Side-chain replacements in a nanobody designed against an MqsR family toxin

The target is a type II toxin-antitoxin system MqsR family toxin from Methylobacter sp.

Target sequence: MPFFNLDKIREAASQQYIRYKGLKVPKDIRNLGYTLKEVSACIISLTSADFQKTIEYPDQTAHDVYIKNIIREEQTDKIYIKLRLLEDGEIQIVEIGSFHL

Starting nanobody (VHH), numbered sequentially along the chain: QVQLQESGGGLVQAGESLRLSCAASGGTSSIFSMGWFRQAPGKEREFVASIILSANLKYAMDFVKGRFTISRDNSKNTLYLQMNSLKPEDTAVYYCAAATYVSDIEAVSGYGYWGQGTQVTVSS

A model of the two together, with the target as the first chain:
């Protein structure tokens, strides 16, 4: 069972309230050739069946891990996704900690 | 109001192919996603495949992977399901669905607009 509510994750992603953590995530996304629209659609598509585990770090932050098969053109990409939901006042932002094959 | 009309169903032999079509009309610019579902006798309606239109990303259940292909004709607002290597277990009424806001694209509850369905019967 995911730690973060998927409906809230979908809503934030649909508004493109998405933040990439650090320098590795944006580099990995660029190397895959994914646009922000494609990343957004991928996050929106996540279901509880894609959920793998919640990782809790020593600082007590939680991240949910998903694996999603995406059909892009005629190729299937199996994407490892680690994310959490941040709150900034009234808005919620999906922080992507991992997005790679 | 989005309206959906399926066509292309019928009776075929196992191993044969069918192509289902779904024509969308009325308010089609507001469609976020479209999908195919099926319902076999005595079973609940189940997800087959879907597409998120803004990114043209596609999703399909494992049991049809490699046999069924979802696609869309951008110019005609028509969704297709190419069904190859059909099995008797694929016998069902196939439904086209559309959502106009963000939802679970693999759940029946995620879609607000439905066609009337088209029967696919696969004999052994």
């Amino acid at each position: 069972m995911p730690f973060f509510n998927l409906d809230k994750i979908r809503e934030a992603a649909s508004q493109q309230y998405i933040r990439y953590k650090g320098l590795k995530v944006p580099k990995d996304i660029r190397n895959l050739g994914y646009t922000l629209k494609e990343v957004s659609a991928c996050i929106i598509s996540l279901t509880s069946a894609d959920f793998q585990k919640t990782i809790e770090y020593p600082d007590q932050t939680a991240h949910d891990v998903y694996i999603k098969n995406i059909i892009r053109e005629e190729q299937t990409d199996k994407i490892y996704i680690k994310l959490r939901l941040l709150e900034d006042g009234e808005i919620q932002i999906v922080e992507i900690g991992s997005f790679h094959l | 109001q989005v309206q959906l009309q399926e066509s292309g169903g019928g009776l075929v032999q196992a191993g044969e192919s069918l192509r289902l079509s779904c024509a969308a009309s009325g308010g089609t610019s507001s469609i976020f996603s479209m999908g195919w579902f099926r319902q076999a006798p005595g079973k609940e309606r189940e997800f087959v495949a879907s597409i998120i239109l803004s990114a043209n990303l596609k999703y399909a259940m494992d049991f049809v992977k490699g046999r069924f292909t979802i696609s869309r004709d951008n110019s005609k607002n028509t969704l297709y399901l190419q069904m190859n290597s059909l099995k008797p277990e694929d016998t069902a009424v196939y439904y086209c669905a559309a959502a106009t806001y963000v939802s679970d694209i693999e759940a029946v509850s995620g879609y607000g607009y439905w066609g009337q369905g088209t029967q696919v019967t696969v004999s052994s």

All structures and outcomes described here are model predictions, not experimental results.

1. Once L to R at position 57 is introduced into the starting design, the predicted interaction with the target weakens sharply. In CDR2, L57 lies against target E38, A41, I70 and R72, between a helix and a strand. The arginine variant cannot be placed reliably on the target. A long, charged side chain probably fits poorly against the nonpolar A41 and I70, and target R72 may repel it. The starting design remains the working design.

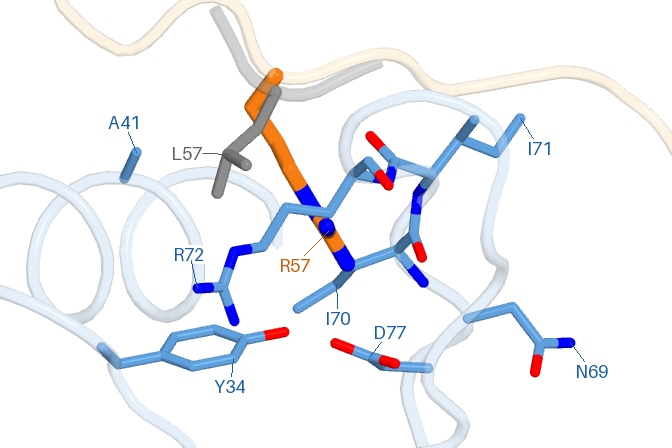
L to R at position 57, overlaid on the earlier pose near target A41, I70 and R72, with the old side chain gray, the new one orange and target residues blue. Here and below, any dashes link polar atoms that lie close in one sampled model; the description keeps to bonds found in a majority of the models.

2. The variant with D to Y at position 104 is classed as strongly affinity-reducing in the prediction. D104, in CDR3, rests against target R10 and forms a salt bridge with it. Tyrosine removes the negative charge and adds a bulky ring, and no dependable binding arrangement emerges. Either the lost charge pairing or the added bulk could be responsible. D104 is kept.

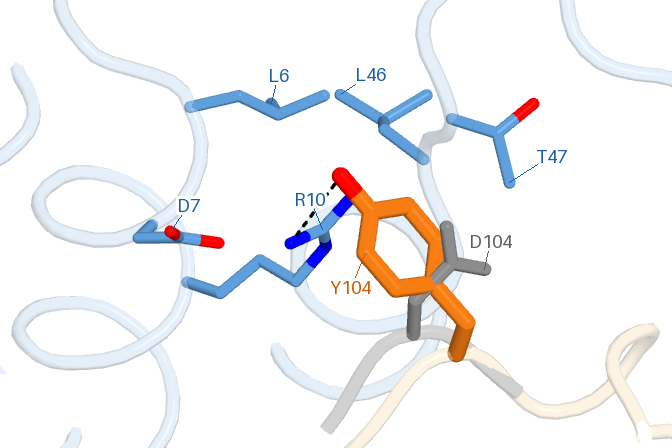
D to Y at position 104, with target D7, R10 and T47.

3. Together, S to G at position 103 and A to S at position 107 are predicted to favor complex formation. Both lie in CDR3. Position 103 only grazes target R10 and I44, as serine or as glycine, and position 107 makes no lasting target contact in either form, so the contacts do not explain the gain. Glycine may let the loop adopt a more suitable backbone shape, but this variant cannot separate the two effects. Both replacements enter the working design.

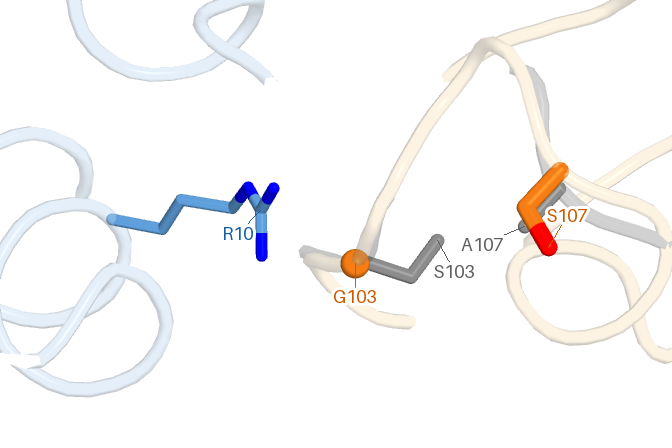
S to G at position 103 and A to S at position 107, with target R10.

4. Combining A to S at position 99 with G to S at position 103 greatly reduces predicted affinity for the target. A99, at the base of CDR3, has no persistent target contact, and G103 only brushes target R10 and I44. The variant has no trustworthy placement. Since the starting design forms a complex with S103, a disturbance of the loop by S99 is plausible, although neither replacement is isolated here. Both are discarded.

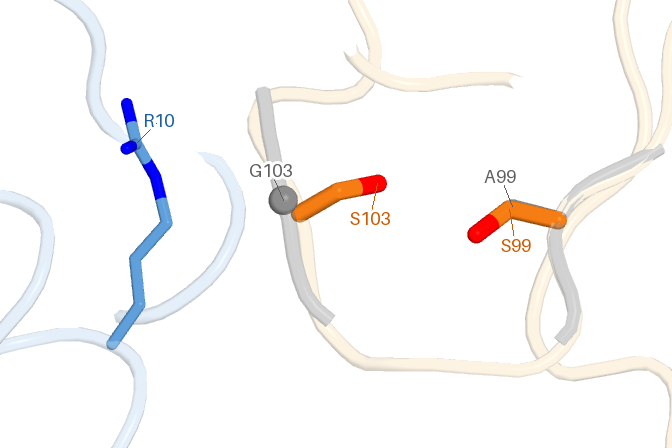
A to S at position 99 and G to S at position 103, overlaid on the earlier pose near target R10.

5. Predicted binding after Y to E at position 59 is much reduced. In the working design, Y59 of CDR2 lies against target S45, K68 and I70 and forms a hydrogen bond with the backbone of target A41. With glutamate, the model finds no convincing complex. Although target K68 offers an opposite charge, a carboxylate is probably costly to shelter from water beside I70. Y59 stays in the working design.

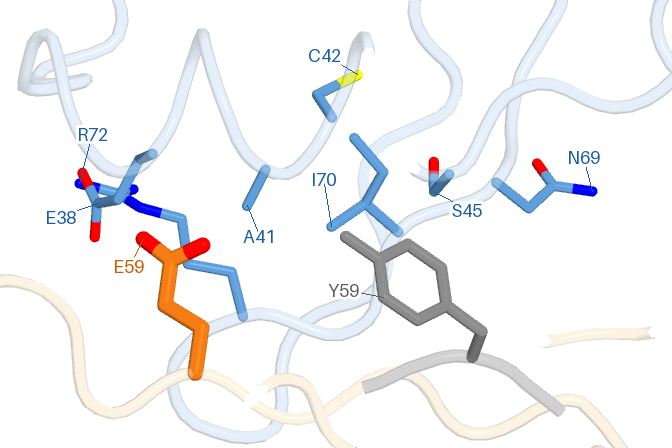
Y to E at position 59, overlaid on the earlier pose near target A41, S45 and I70.

6. Predicted affinity for the variant with S to N at position 54 goes down steeply. S54 sits in CDR2 at the rim of the interface, in marginal contact with target K37, yet the asparagine variant has no reliable bound position. So faint a contact does not account for the loss. The small serine may instead matter to the shape of the loop, and it is retained.

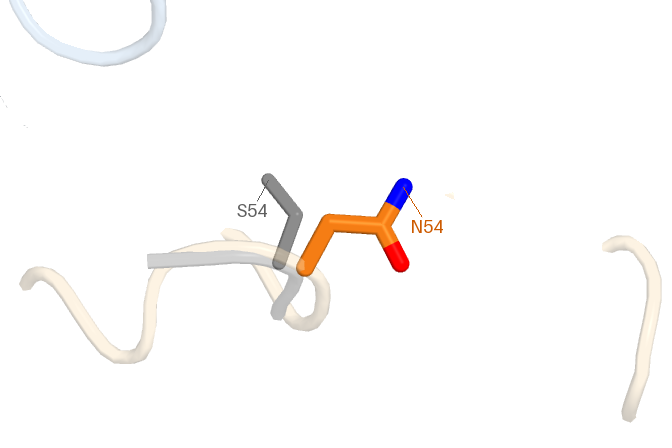
S to N at position 54, with no target residue near enough to be drawn.

7. Once N to S at position 56 and K to E at position 58 are introduced, the modelled interaction weakens severely. Both CDR2 residues are near the target strand residue I71. N56 only skims it, whereas K58 rests on it and forms a backbone-to-backbone hydrogen bond with it. The variant cannot be positioned with confidence. This strand pairing may be disturbed, but the result alone does not show which replacement is responsible. Neither is carried forward.

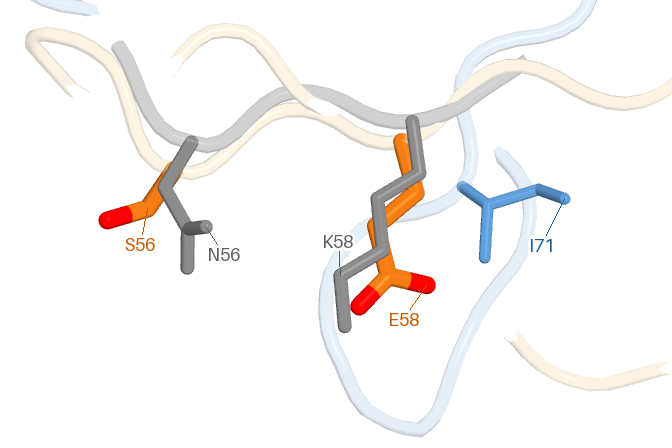
N to S at position 56 and K to E at position 58, with target I71.

8. The variant with Y to K at position 101 is classed as strongly affinity-enhancing in the prediction. Neither tyrosine nor lysine at this CDR3 position makes sustained contact with the target, so direct contacts offer no explanation. Exchanging an aromatic ring for a flexible, charged chain could alter how the loop sits and presents the neighboring V102 to the target. K101 joins G103 and S107 in the working design.

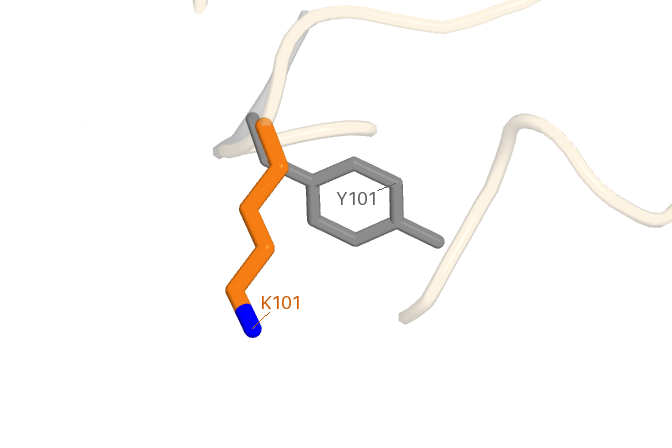
Y to K at position 101, with no target residue within drawing range.

9. Together, I to V at position 52 and G to S at position 103 are predicted to strongly disfavor complex formation. I52, in CDR2, lies against A41 and I44 on a target helix. Valine, shorter by one carbon, keeps the contact with A41 but no longer reaches I44. Position 103 stays in glancing contact with target R10 and I44. The lost hydrophobic contact is the visible change, though serine could also constrain CDR3. The working design is unchanged.

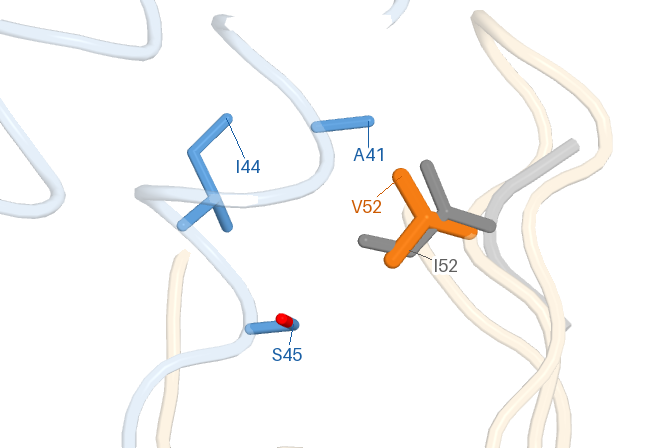
I to V at position 52, with target A41, I44 and S45.

10. Combining S to K at position 54 with Y to P at position 59 markedly reduces predicted affinity for the target. Beforehand, S54 just reaches target K37, and Y59 covers target S45, K68 and I70. Afterward, no credible complex is obtained. Lysine would bring a like charge toward K37, while proline lacks a backbone amide hydrogen and could distort the segment next to binder K58. Either could explain the loss, and both are dropped.

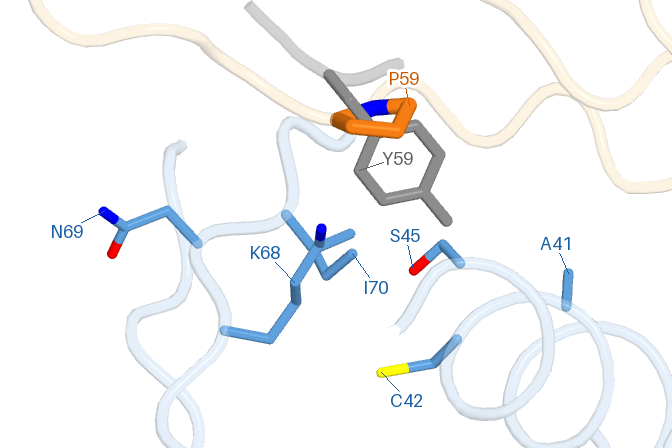
Y to P at position 59, with target S45, K68 and I70.

11. Predicted binding after G to D at position 103 is reduced. Glycine makes only light contact with target R10 and I44. Aspartate might seem a natural partner for R10, but it instead lies close to the like-charged target D7. Binder V102 gains contact with target I44, which does not make up the difference. Charge repulsion, perhaps with the loss of glycine's backbone freedom, is a likely cause. G103 is kept.

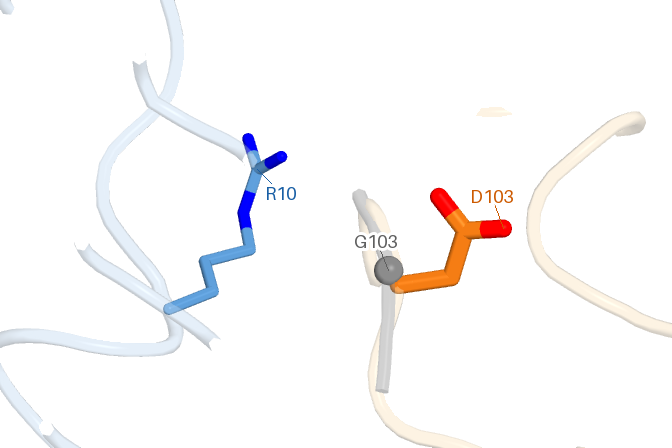
G to D at position 103, with target R10.

12. Predicted affinity for the variant with F to R at position 32 goes down sharply. F32, in CDR1, sets its ring against target I44. Arginine gives up that contact and only grazes target S14, and a new contact between binder I52 and target S45 does not compensate. The nonpolar I44 appears to need a hydrophobic partner, which a charged guanidinium group cannot provide. F32 remains.

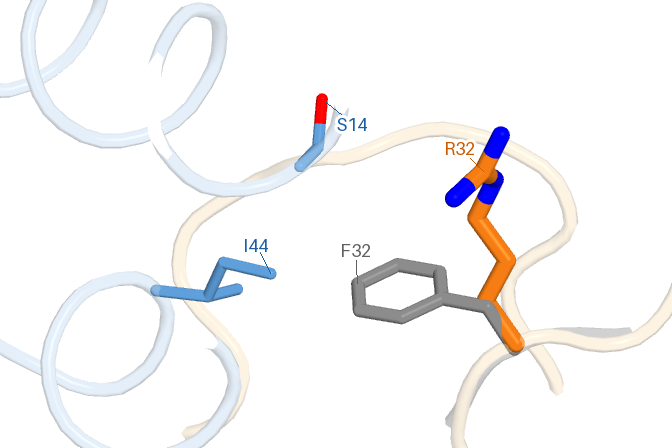
F to R at position 32, with target S14 and I44.

13. Once K to E at position 58 is introduced alone, the predicted interaction weakens greatly. K58 leans on target I71 and pairs with its backbone, whereas the E58 variant has no dependable placement. This replacement could therefore suffice to explain variant 7. Glutamate can form the same backbone bond in principle, so the side chain evidently matters, perhaps through its charge or the longer aliphatic stretch that lysine lays on I71. K58 is retained.

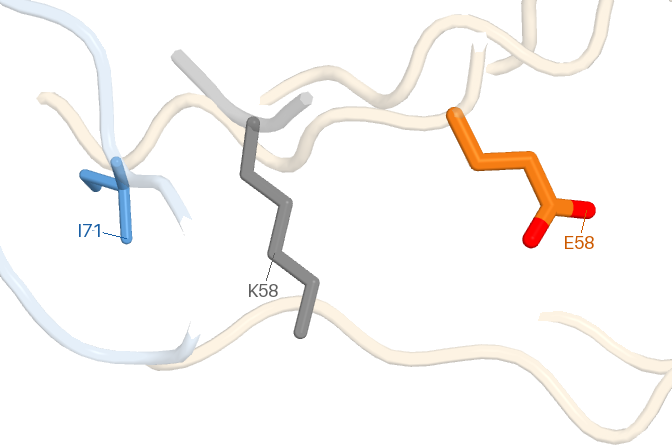
K to E at position 58, overlaid on the earlier pose near target I71.

14. The variant with I to V at position 52 alone is classed as affinity-reducing in the prediction. As in variant 9, valine keeps target A41 but loses I44, suggesting that isoleucine's extra reach is useful on this helix. The loss is smaller than in variant 9, made from the same working design, which implies that serine at position 103 carries a cost of its own there. I52 stays.

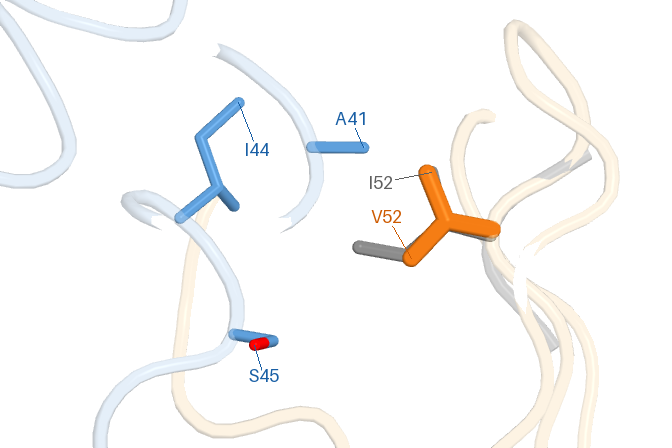
I to V at position 52 as a single replacement, with target A41, I44 and S45.

15. Y to V at position 59 is predicted to favor complex formation. Tyrosine lies firmly against target S45, K68 and I70, while valine only brushes these residues and N69. Nearby, binder L57 gains contact with target C42 and loses E38 and R72. The smaller side chain may let L57 settle into more hydrophobic surroundings. Valine also avoids both the charge of glutamate and the backbone restriction of proline. V59 enters the working design.

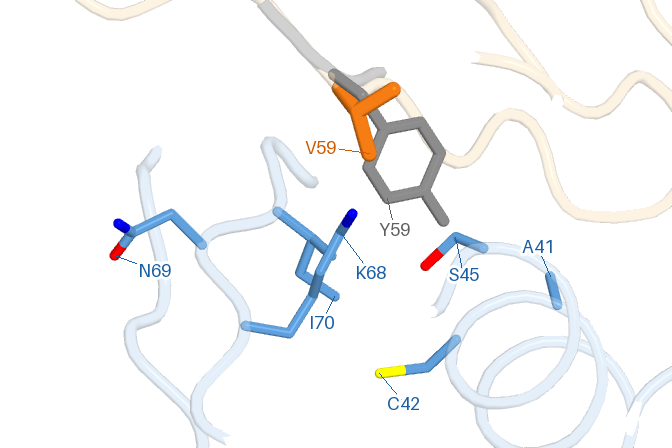
Y to V at position 59, with target S45, K68, N69 and I70.

16. Combining S to T at position 54 with E to D at position 106 greatly reduces predicted affinity for the target. Threonine, like serine, only skims target K37. E106, in CDR3, rests on target T47 and forms a salt bridge with K68, despite the nearby negative charge of target D50. The shorter aspartate loses the bridge and scarcely reaches T47. Binder I52 gains contact with target S45, V59 with K68, and D104 regains its salt bridge to R10, without offsetting the loss. The shortened reach is a plausible cause, but every variant altering position 54 fares poorly, so threonine may contribute. Neither replacement is kept.

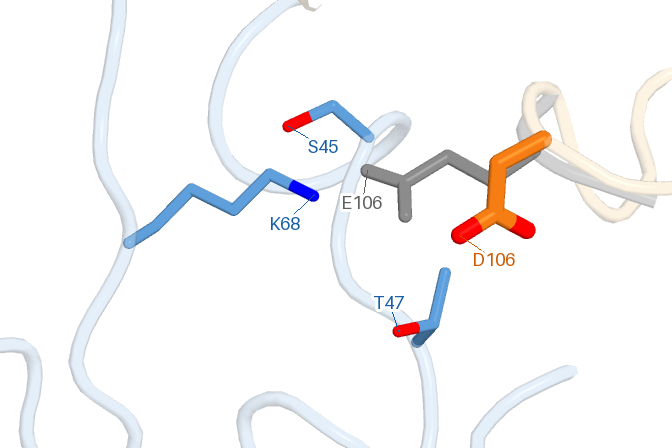
E to D at position 106, with target S45, T47 and K68.

The best design overall is variant 15, which carries V59, K101, G103 and S107. Its interface is modelled with confidence, and its predicted binding is far better than that of the starting design.

Final sequence: QVQLQESGGGLVQAGESLRLSCAASGGTSSIFSMGWFRQAPGKEREFVASIILSANLKVAMDFVKGRFTISRDNSKNTLYLQMNSLKPEDTAVYYCAAATKVGDIESVSGYGYWGQGTQVTVSS

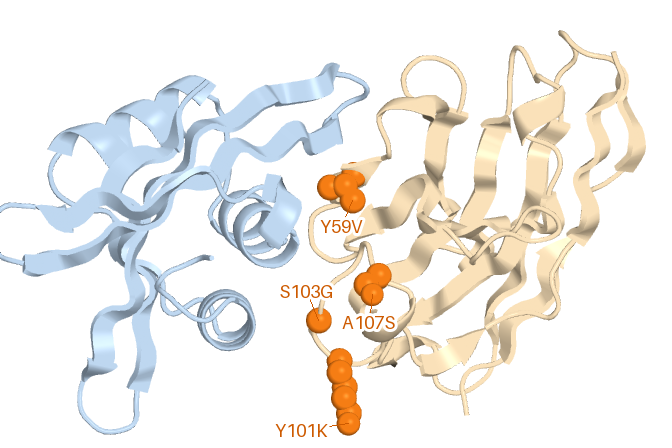
The final complex, with the target pale blue, the binder pale orange and the side chains that differ from the start as orange spheres.

Against this target, the predictions favor hydrophobic cover of the helix bearing A41, C42, I44 and S45. Binder F32 meets I44, I52 spans A41 and I44, and L57 lies against A41, C42 and the strand residue I70. Arginine at position 32 or 57 is disfavored, as is shortening I52. Binder A55, I105 and V102, none of them varied, extend the interface to target E38, to S45, and to R10 and S14, respectively.

Along the target strand, the predictions favor lysine over glutamate at binder position 58, paired with the backbone of I71, and a compact, nonpolar valine over tyrosine or glutamate at position 59. Glutamate at position 106 has the length to reach target K68, although aspartate is not tested alone. Aspartate is preferred to tyrosine at position 104, even though its salt bridge to target R10 is absent from the final model.

Residues with little or no target contact also matter. The predictions favor keeping serine at position 54, lysine over tyrosine at position 101, and glycine at position 103, where a negative charge near target D7 is best avoided.